Student: A phenylalanine marks one end of this helical site on FliJ, a flagellar export protein from Hyphomonas.

The target sequence is: MLKADQTLSRIVALKRQKAEQSLALMQASLRQSREKLVELETELARANDIGLDFEMLKLANQNGHIRRMLHDMERVRGEIAIIEGRLEDAREALKQILMSEDELSRINVARRSA

The starting minibinder is: MSAAERQKVKDDIEFARDAIKDYKIIKKVTKREKAAAAKGDGKEVKRLERLIEFIDKVIEKLEEKEEELLEMLA

A model of the two together, with the target as the first chain:
């Protein structure tokens, strides 16, 4: 009985630790992808700072550069959406682990008091 | 005007139309990004507002040029 309780507590603690590490890695990945998107948007604005006259706009879009930037921005936005979904799932999973850990702690306190 | 000059005007009209289409797509996506950022990041909203304003200026310039070029063919 007591050994089974210690084993369960250790299993839940290990799950919590792993979930926290996974969450941190996803948060870092999300930050990196958001930074990449900002860089692309800044480059778009910079490409148009050459000038607003028609000939300079043609130069800025040489070889379909603006279309390629649009494609890259959409790709990065897709990556961000995927990571955000995984983060939401990971946050929910961690919440369930923390609730289980808290319940186990209450059971152990109640047993000591009996 | 020469046949070559007329063809160049037509090519420039096509470029303007394609560019306007591309910038309008970028604007639409940027507006969506701004709406999402409004939930928590005021600095990001301001950056995206300035980007949208800039895109609007580019579109306006391209539309003015397209109209000018179309008048040249009339």
């Amino acid at each position: 009985m007591l050994k089974a309780d210690q084993t369960l507590s250790r299993i839940v603690a290990l799950k919590r630790q792993k979930a926290e590490q996974s969450l941190a890695l996803m948060q870092a990945s999300l930050r990196q992808s958001r930074e990449k998107l900002v860089e692309l948007e800044t480059e778009l604005a910079r490409a148009n700072d050459i000038g607003l006259d028609f000939e300079m706009l043609k130069l800025a879009n040489q070889n379909g550069h603006i279309r390629r930037m649009l494609h890259d921005m959409e790709r990065v936005r897709g990556e961000i959406a995927i990571i955000e979904g995984r983060l939401e799932d990971a946050r929910e999973a961690l919440k369930q682990i923390l609730m289980s850990e808290d319940e186990l702690s209450r059971i152990n306190v109640a047993r000591r008091s009996a | 005007m020469s046949a070559a000059e007329r063809q160049k005007v037509k090519d420039d009209i096509e470029f303007a139309r394609d560019a306007i289409k591309d910038y309008k797509i970028i604007k639409k996506v940027t507006k969506r990004e701004k709406a999402a950022a409004a939930k928590g990041d005021g600095k990001e909203v301001k950056r995206l507002e300035r980007l949208i304003e800039f895109i609007d200026k580019v579109i306006e310039k391209l539309e003015e040029k397209e109209e000018e070029l179309l008048e040249m063919l009339a």

How do they meet?

Tutor: Every structure and binding effect here is a model's prediction, and none is an experimental finding. On binder helix 1, F15 rests against that phenylalanine, target F54, while D12, D22 and E33 form salt bridges with target K58, R67 and R77. Binder helix 2 lies along target V38 to L57. In what follows, swapped residues are always the binder's, and the partners they touch are the target's.

Student: On helix 1, I25 touches target L70, I26 touches L44 and L70, and E33 pairs with R77 near E41. Is predicted binding up, down or flat after I25K/I26T/E33W?

Tutor: Down, so the starting design remains the current lead. K25 has no stable partner, T26 keeps only L70, and W33 leans on R77 without a salt bridge. Lost hydrophobic cover is a likely cost, though the swaps aren't separated.

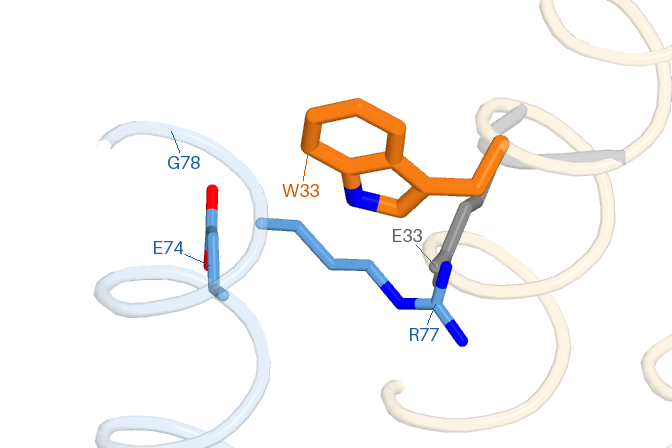
E33W near target E74, R77 and G78, with the old binder overlaid on the new pose, the old side chain gray, the new orange and target residues blue. In every panel, a dashed line is a polar contact in that particular model; the description keeps to bonds found in a majority of the models.

Student: On helix 1, V29 meets target E74 and R77, and T30 grazes R77. The binder's own F54, on helix 2, contacts A45, N48 and L52. Is V29I/T30L/F54Y expected to enhance or reduce affinity?

Tutor: It's expected to enhance it, and all three swaps enter the current lead. I29 meets M73 and R77, L30 reaches E41, and Y54 hydrogen-bonds to the backbone of A47 and N48. Fuller packing and the added hydroxyl may both contribute.

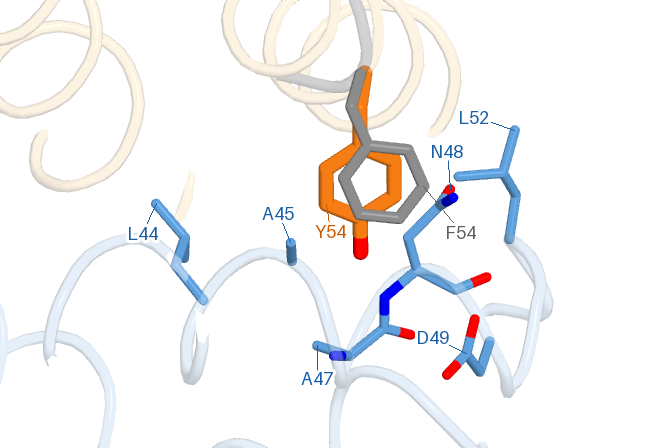
F54Y beside target A45, A47, N48 and L52.

Student: Suppose someone swaps in I26K/L30T/Y54R, where I26 covers target L44 and L70, L30 meets E41 and Y54 bonds to the backbone. Would that be a predicted upgrade?

Tutor: No, a large predicted downgrade. K26 keeps only L44, and T30 loses steady contact. R54 bonds to the N48 backbone and pairs with D49, but that apparently can't offset the lost nonpolar packing.

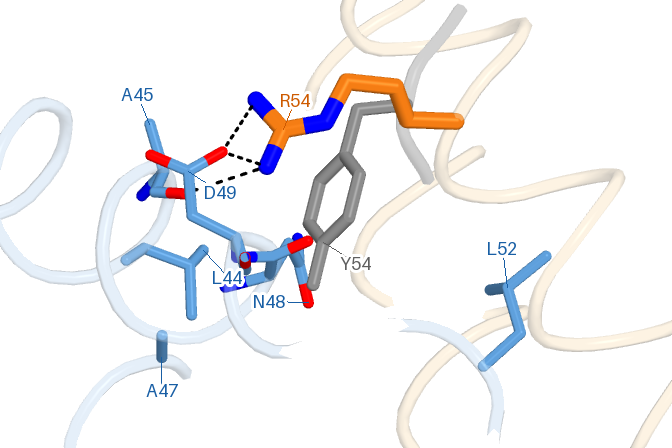
Y54R beside target A47, N48 and D49.

Student: F15 touches target F54, K58 and N61, and K65 on helix 2 also touches target F54. What is the expected outcome of F15L/K65G?

Tutor: Probably unchanged binding, so neither is kept. L15 settles against K58 and Q62, and G65 hardly reaches target F54. New contacts from binder A16 to F54 and binder A19 to N61 may compensate.

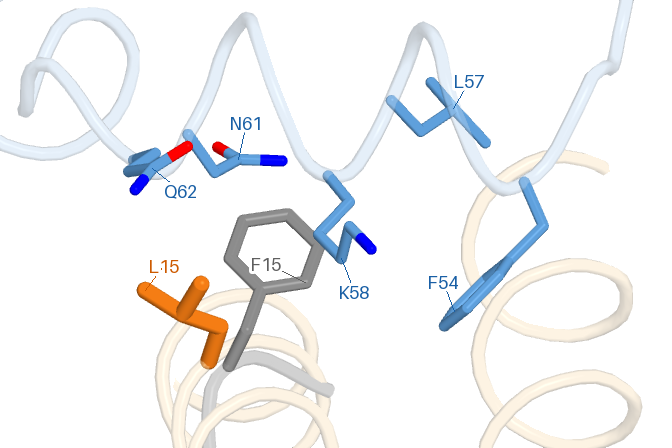
F15L among target F54, K58, N61 and Q62.

Student: The next variant pairs the same F15 swap with one at K57, which brushes target L52 from helix 2. Up, down or flat after F15L/K57R?

Tutor: Down, in the prediction. L15 again meets K58 and Q62, and R57 still only brushes L52. Binder I29 loses M73 and Y54 loses its N48 backbone bond, which may matter, but the local contacts don't explain the drop.

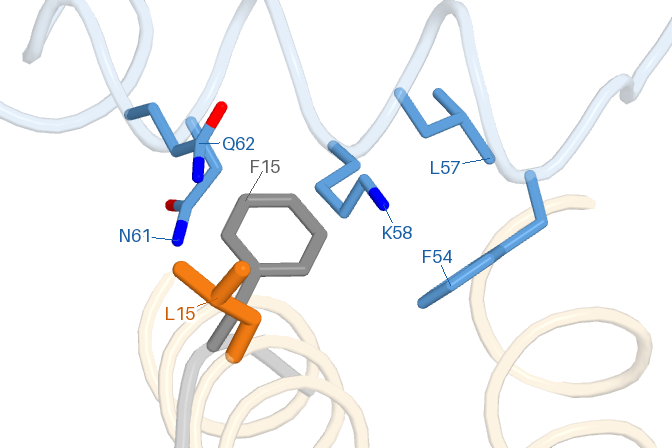
F15L with target F54, L57, K58 and Q62.

Student: On helix 2, L48 skims target E41 and L69 skims target F54. Is L48N/L69Y expected to be affinity-enhancing or affinity-reducing?

Tutor: Expected to be reducing. Y69 gains contact with F54 and N48 stays marginal, while binder L62 loses L57. That loss, or asparagine's poor fit to helices, could outweigh the added ring.

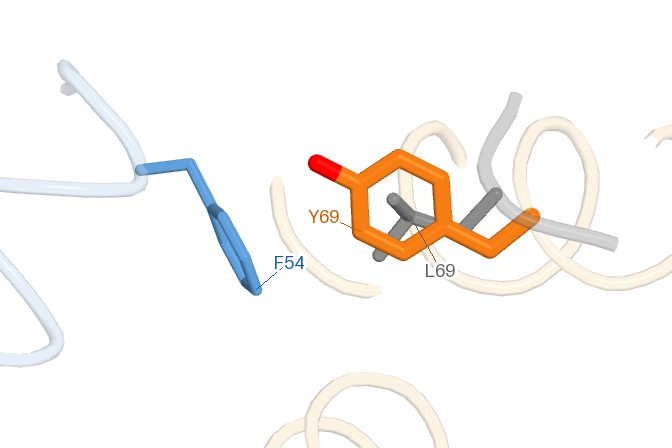
L69Y beside target F54.

Student: R32 on helix 1 sits near the like-charged target R77. R47 on helix 2 touches V38 and pairs with E41. Would R32Y/R47N be an upgrade?

Tutor: No, it's modelled as more of a wash, and the current lead stands. Y32 lies against R77, while N47 has no lasting contact. Relief of repulsion may balance the lost salt bridge.

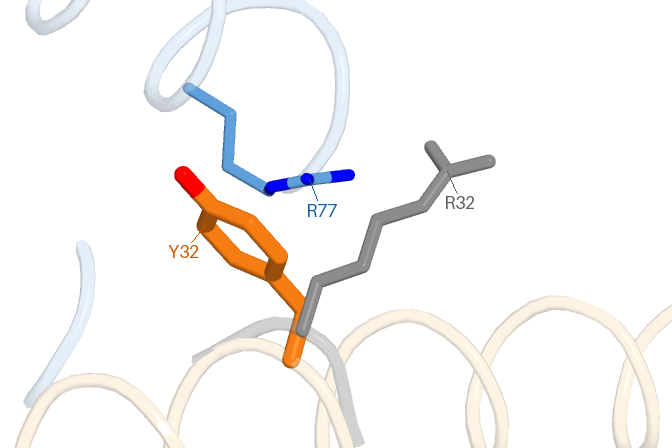
R32Y beside target R77.

Student: So R32 is still near target R77, and I25 still on L70. What binding outcome is expected of I25L/R32W?

Tutor: Probably improved binding, and this becomes the current lead. L25 keeps L70, while W32 spreads across R77 and I80. A broad ring replacing a repelling charge is a plausible reason, though L25 may share the credit.

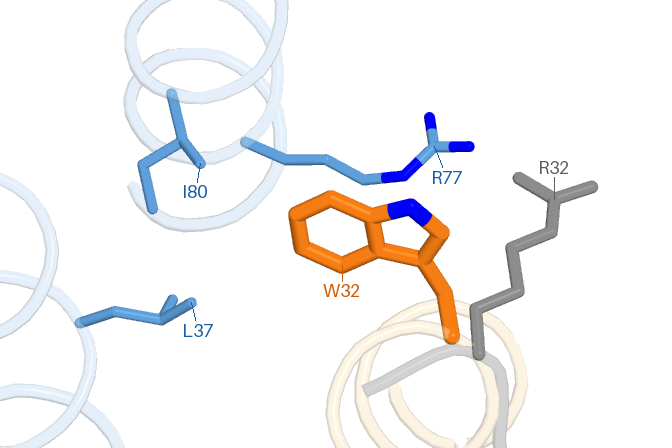
R32W with target L37, R77 and I80.

Student: R47 holds target V38 and E41, and K57 only grazes L52. Is binding up, down or flat after R47F/K57V?

Tutor: Predicted to go down. F47 rests on E41 and A45, and V57 on L52, but the salt bridge disappears and binder V58 and K61 both lose L52. The new packing seems a poor trade.

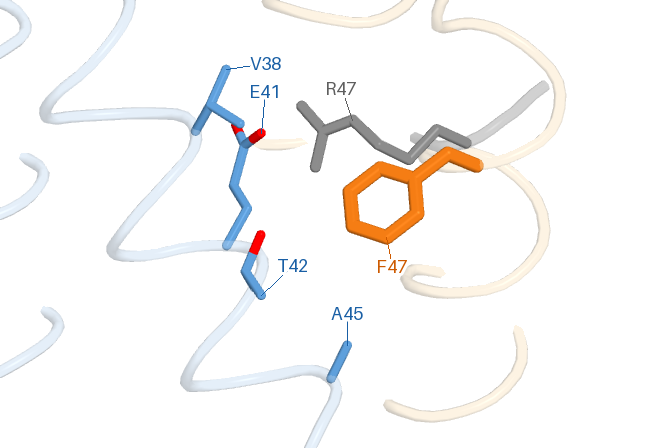
R47F near target V38, E41 and A45.

Student: D22 pairs with target R67 and touches L70, I26 sits on L70 and M73, and Y54 bonds to the N48 backbone. Should we expect D22V/I26K/Y54R to enhance or reduce affinity?

Tutor: Expect a large reduction, with the binder in a different pose. V22 meets L44 and I66, K26 bonds to the A45 backbone, and R54 touches I50. A charge at 26 may be incompatible with the original hydrophobic patch.

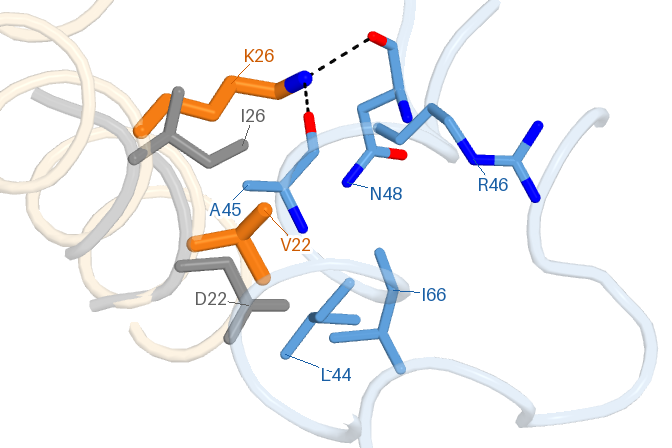
I26K and D22V near target L44, A45 and I66, with the old binder overlaid on the new pose.

Student: Next to I26 on its patch, I29 contacts target M73, E74 and R77. L51 on helix 2 contacts E41, L44 and A45. Would I26K/I29N/L51N be an upgrade?

Tutor: No, a severe computed downgrade. The binder can't be placed reliably, so there are no new contacts to read. Making three hydrophobic positions polar presumably removes too much of the binding face.

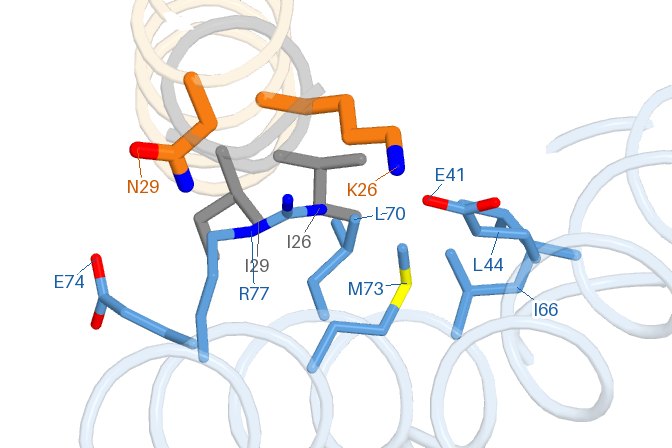
I26K and I29N with target L44, L70, M73 and R77.

Student: E33 touches target L37 close to the like-charged E41, which R47 pairs with. What is the expected outcome of E33K/R47L?

Tutor: Probably unchanged binding, so the current lead stays. K33 keeps L37 and forms a salt bridge with E41, while L47 has no regular partner. One bridge appears to substitute for the other.

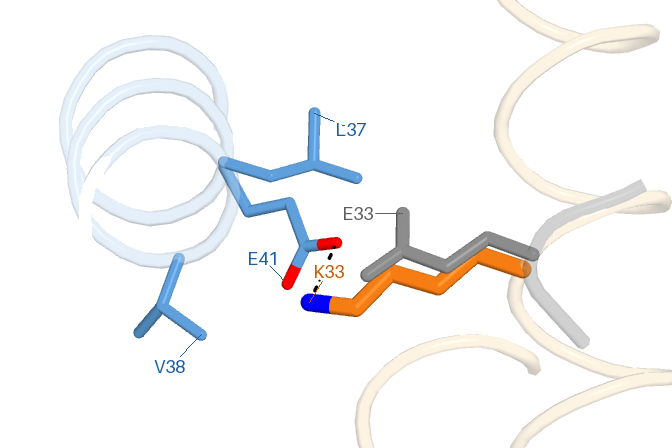
E33K beside target L37, V38 and E41.

Student: W32 covers target R77 and I80, L51 meets E41, L44 and A45, and I55 on helix 2 touches L44. Up, down or flat after W32Q/L51N/I55L?

Tutor: Flat, as modelled, and none carries forward. Q32 hydrogen-bonds to R77, N51 bonds to the E41 backbone, and both N51 and L55 touch L44. Hydrogen bonds may repay the lost packing, so neither W32 nor L51 looks indispensable.

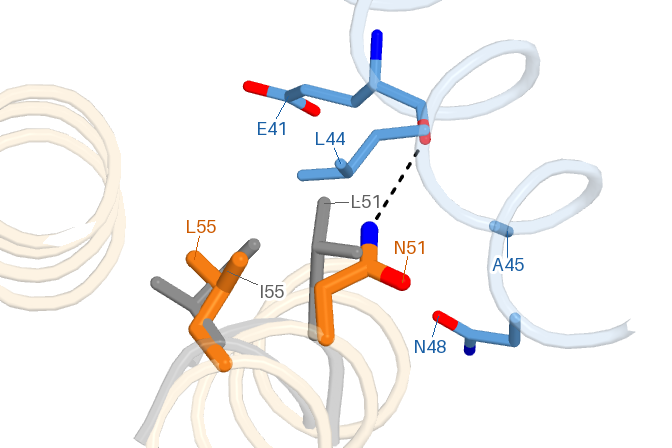
L51N and I55L near target E41, L44 and A45.

Student: Y23 on helix 1 touches target I66, and E33 remains on L37 near E41. Is Y23F/E33H expected to enhance or reduce affinity?

Tutor: Expected to enhance it, so both join the current lead. F23 reaches L57 as well as I66, and H33 keeps L37 while hydrogen-bonding to E41. Binder Y54 also gains backbone bonds to A47 and G51. Better nonpolar fit and removal of a charge clash could each help.

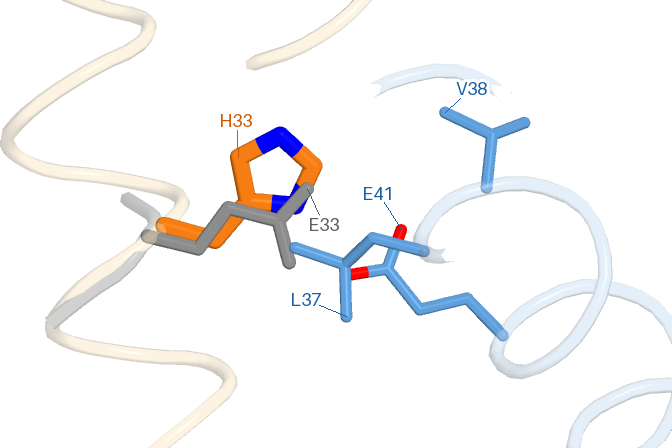
E33H beside target L37, V38 and E41.

Student: With F23 on target L57 and I66, and L25 on L70, suppose someone makes F23Q/L25F. Is that an upgrade?

Tutor: No, a predicted downgrade. F25 keeps L70 and adds E74, but Q23 scarcely reaches I66. Taking the ring away from those hydrophobic partners is the likelier cost.

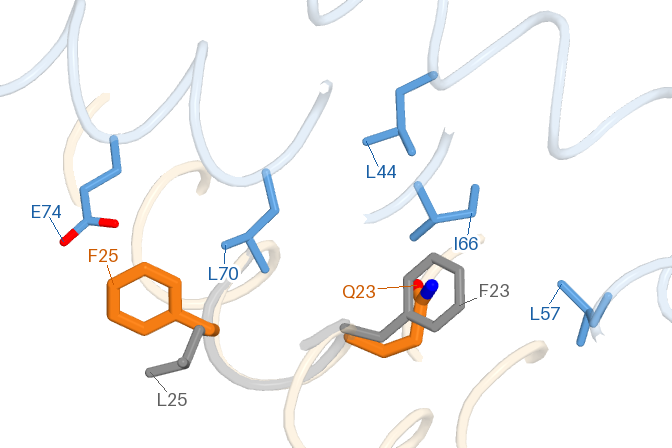
F23Q and L25F among target L57, I66, L70 and E74.

Student: D22 pairs with target R67 and touches I66 and L70. Y54 bonds to the backbone of A47, N48 and G51. What is expected of D22V/Y54R?

Tutor: Probably diminished binding. V22 keeps the packing without the salt bridge, and R54 makes a backbone bond to A45 in place of tyrosine's network. Either loss could matter. The drop is milder than when I26K accompanies them, which points to that lysine as harmful, although the current lead differs between the two.

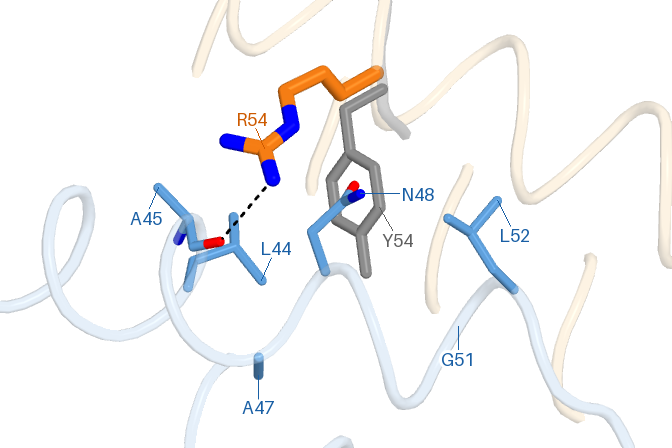
Y54R near target A45, A47, N48 and G51.

Student: Which design comes out best overall?

Tutor: The one carrying Y23F/I25L/V29I/T30L/R32W/E33H/F54Y. It's predicted to bind far better than the start, with a confidently modelled interface.

Its sequence is: MSAAERQKVKDDIEFARDAIKDFKLIKKILKWHKAAAAKGDGKEVKRLERLIEYIDKVIEKLEEKEEELLEMLA

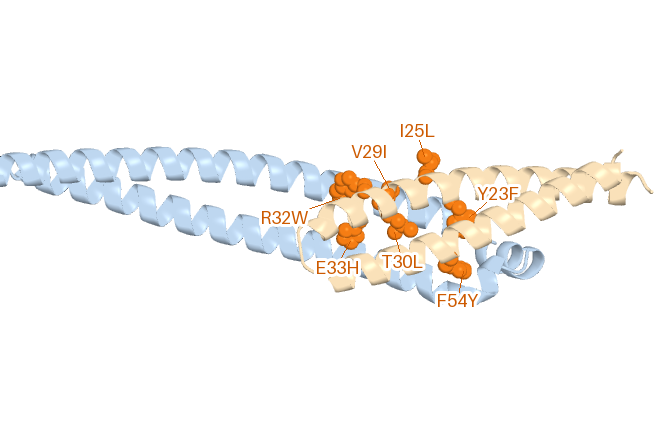
The whole final complex, with the target pale blue, the binder pale orange and side chains that differ from the start as orange spheres.

Student: What does this target want from a binder?

Tutor: The predictions favor a hydrophobic stripe at binder 23, 25, 26, 29 and 30, covering target L57, I66, L70 and M73. They favor tyrosine at binder 54, where it can bond to the target backbone, and uncharged partners for target R77 and E41 at 32 and 33, such as tryptophan and histidine. Binder F15 and L62 cover target F54, and salt bridges from D12, D22 and R47 line the interface, though 15, 47 and 51 tolerate some changes.

They disfavor polar residues at 26, especially lysine, as well as arginine at 54 and glutamine at 23. Since every variant combines swaps, these preferences for single positions remain inferences.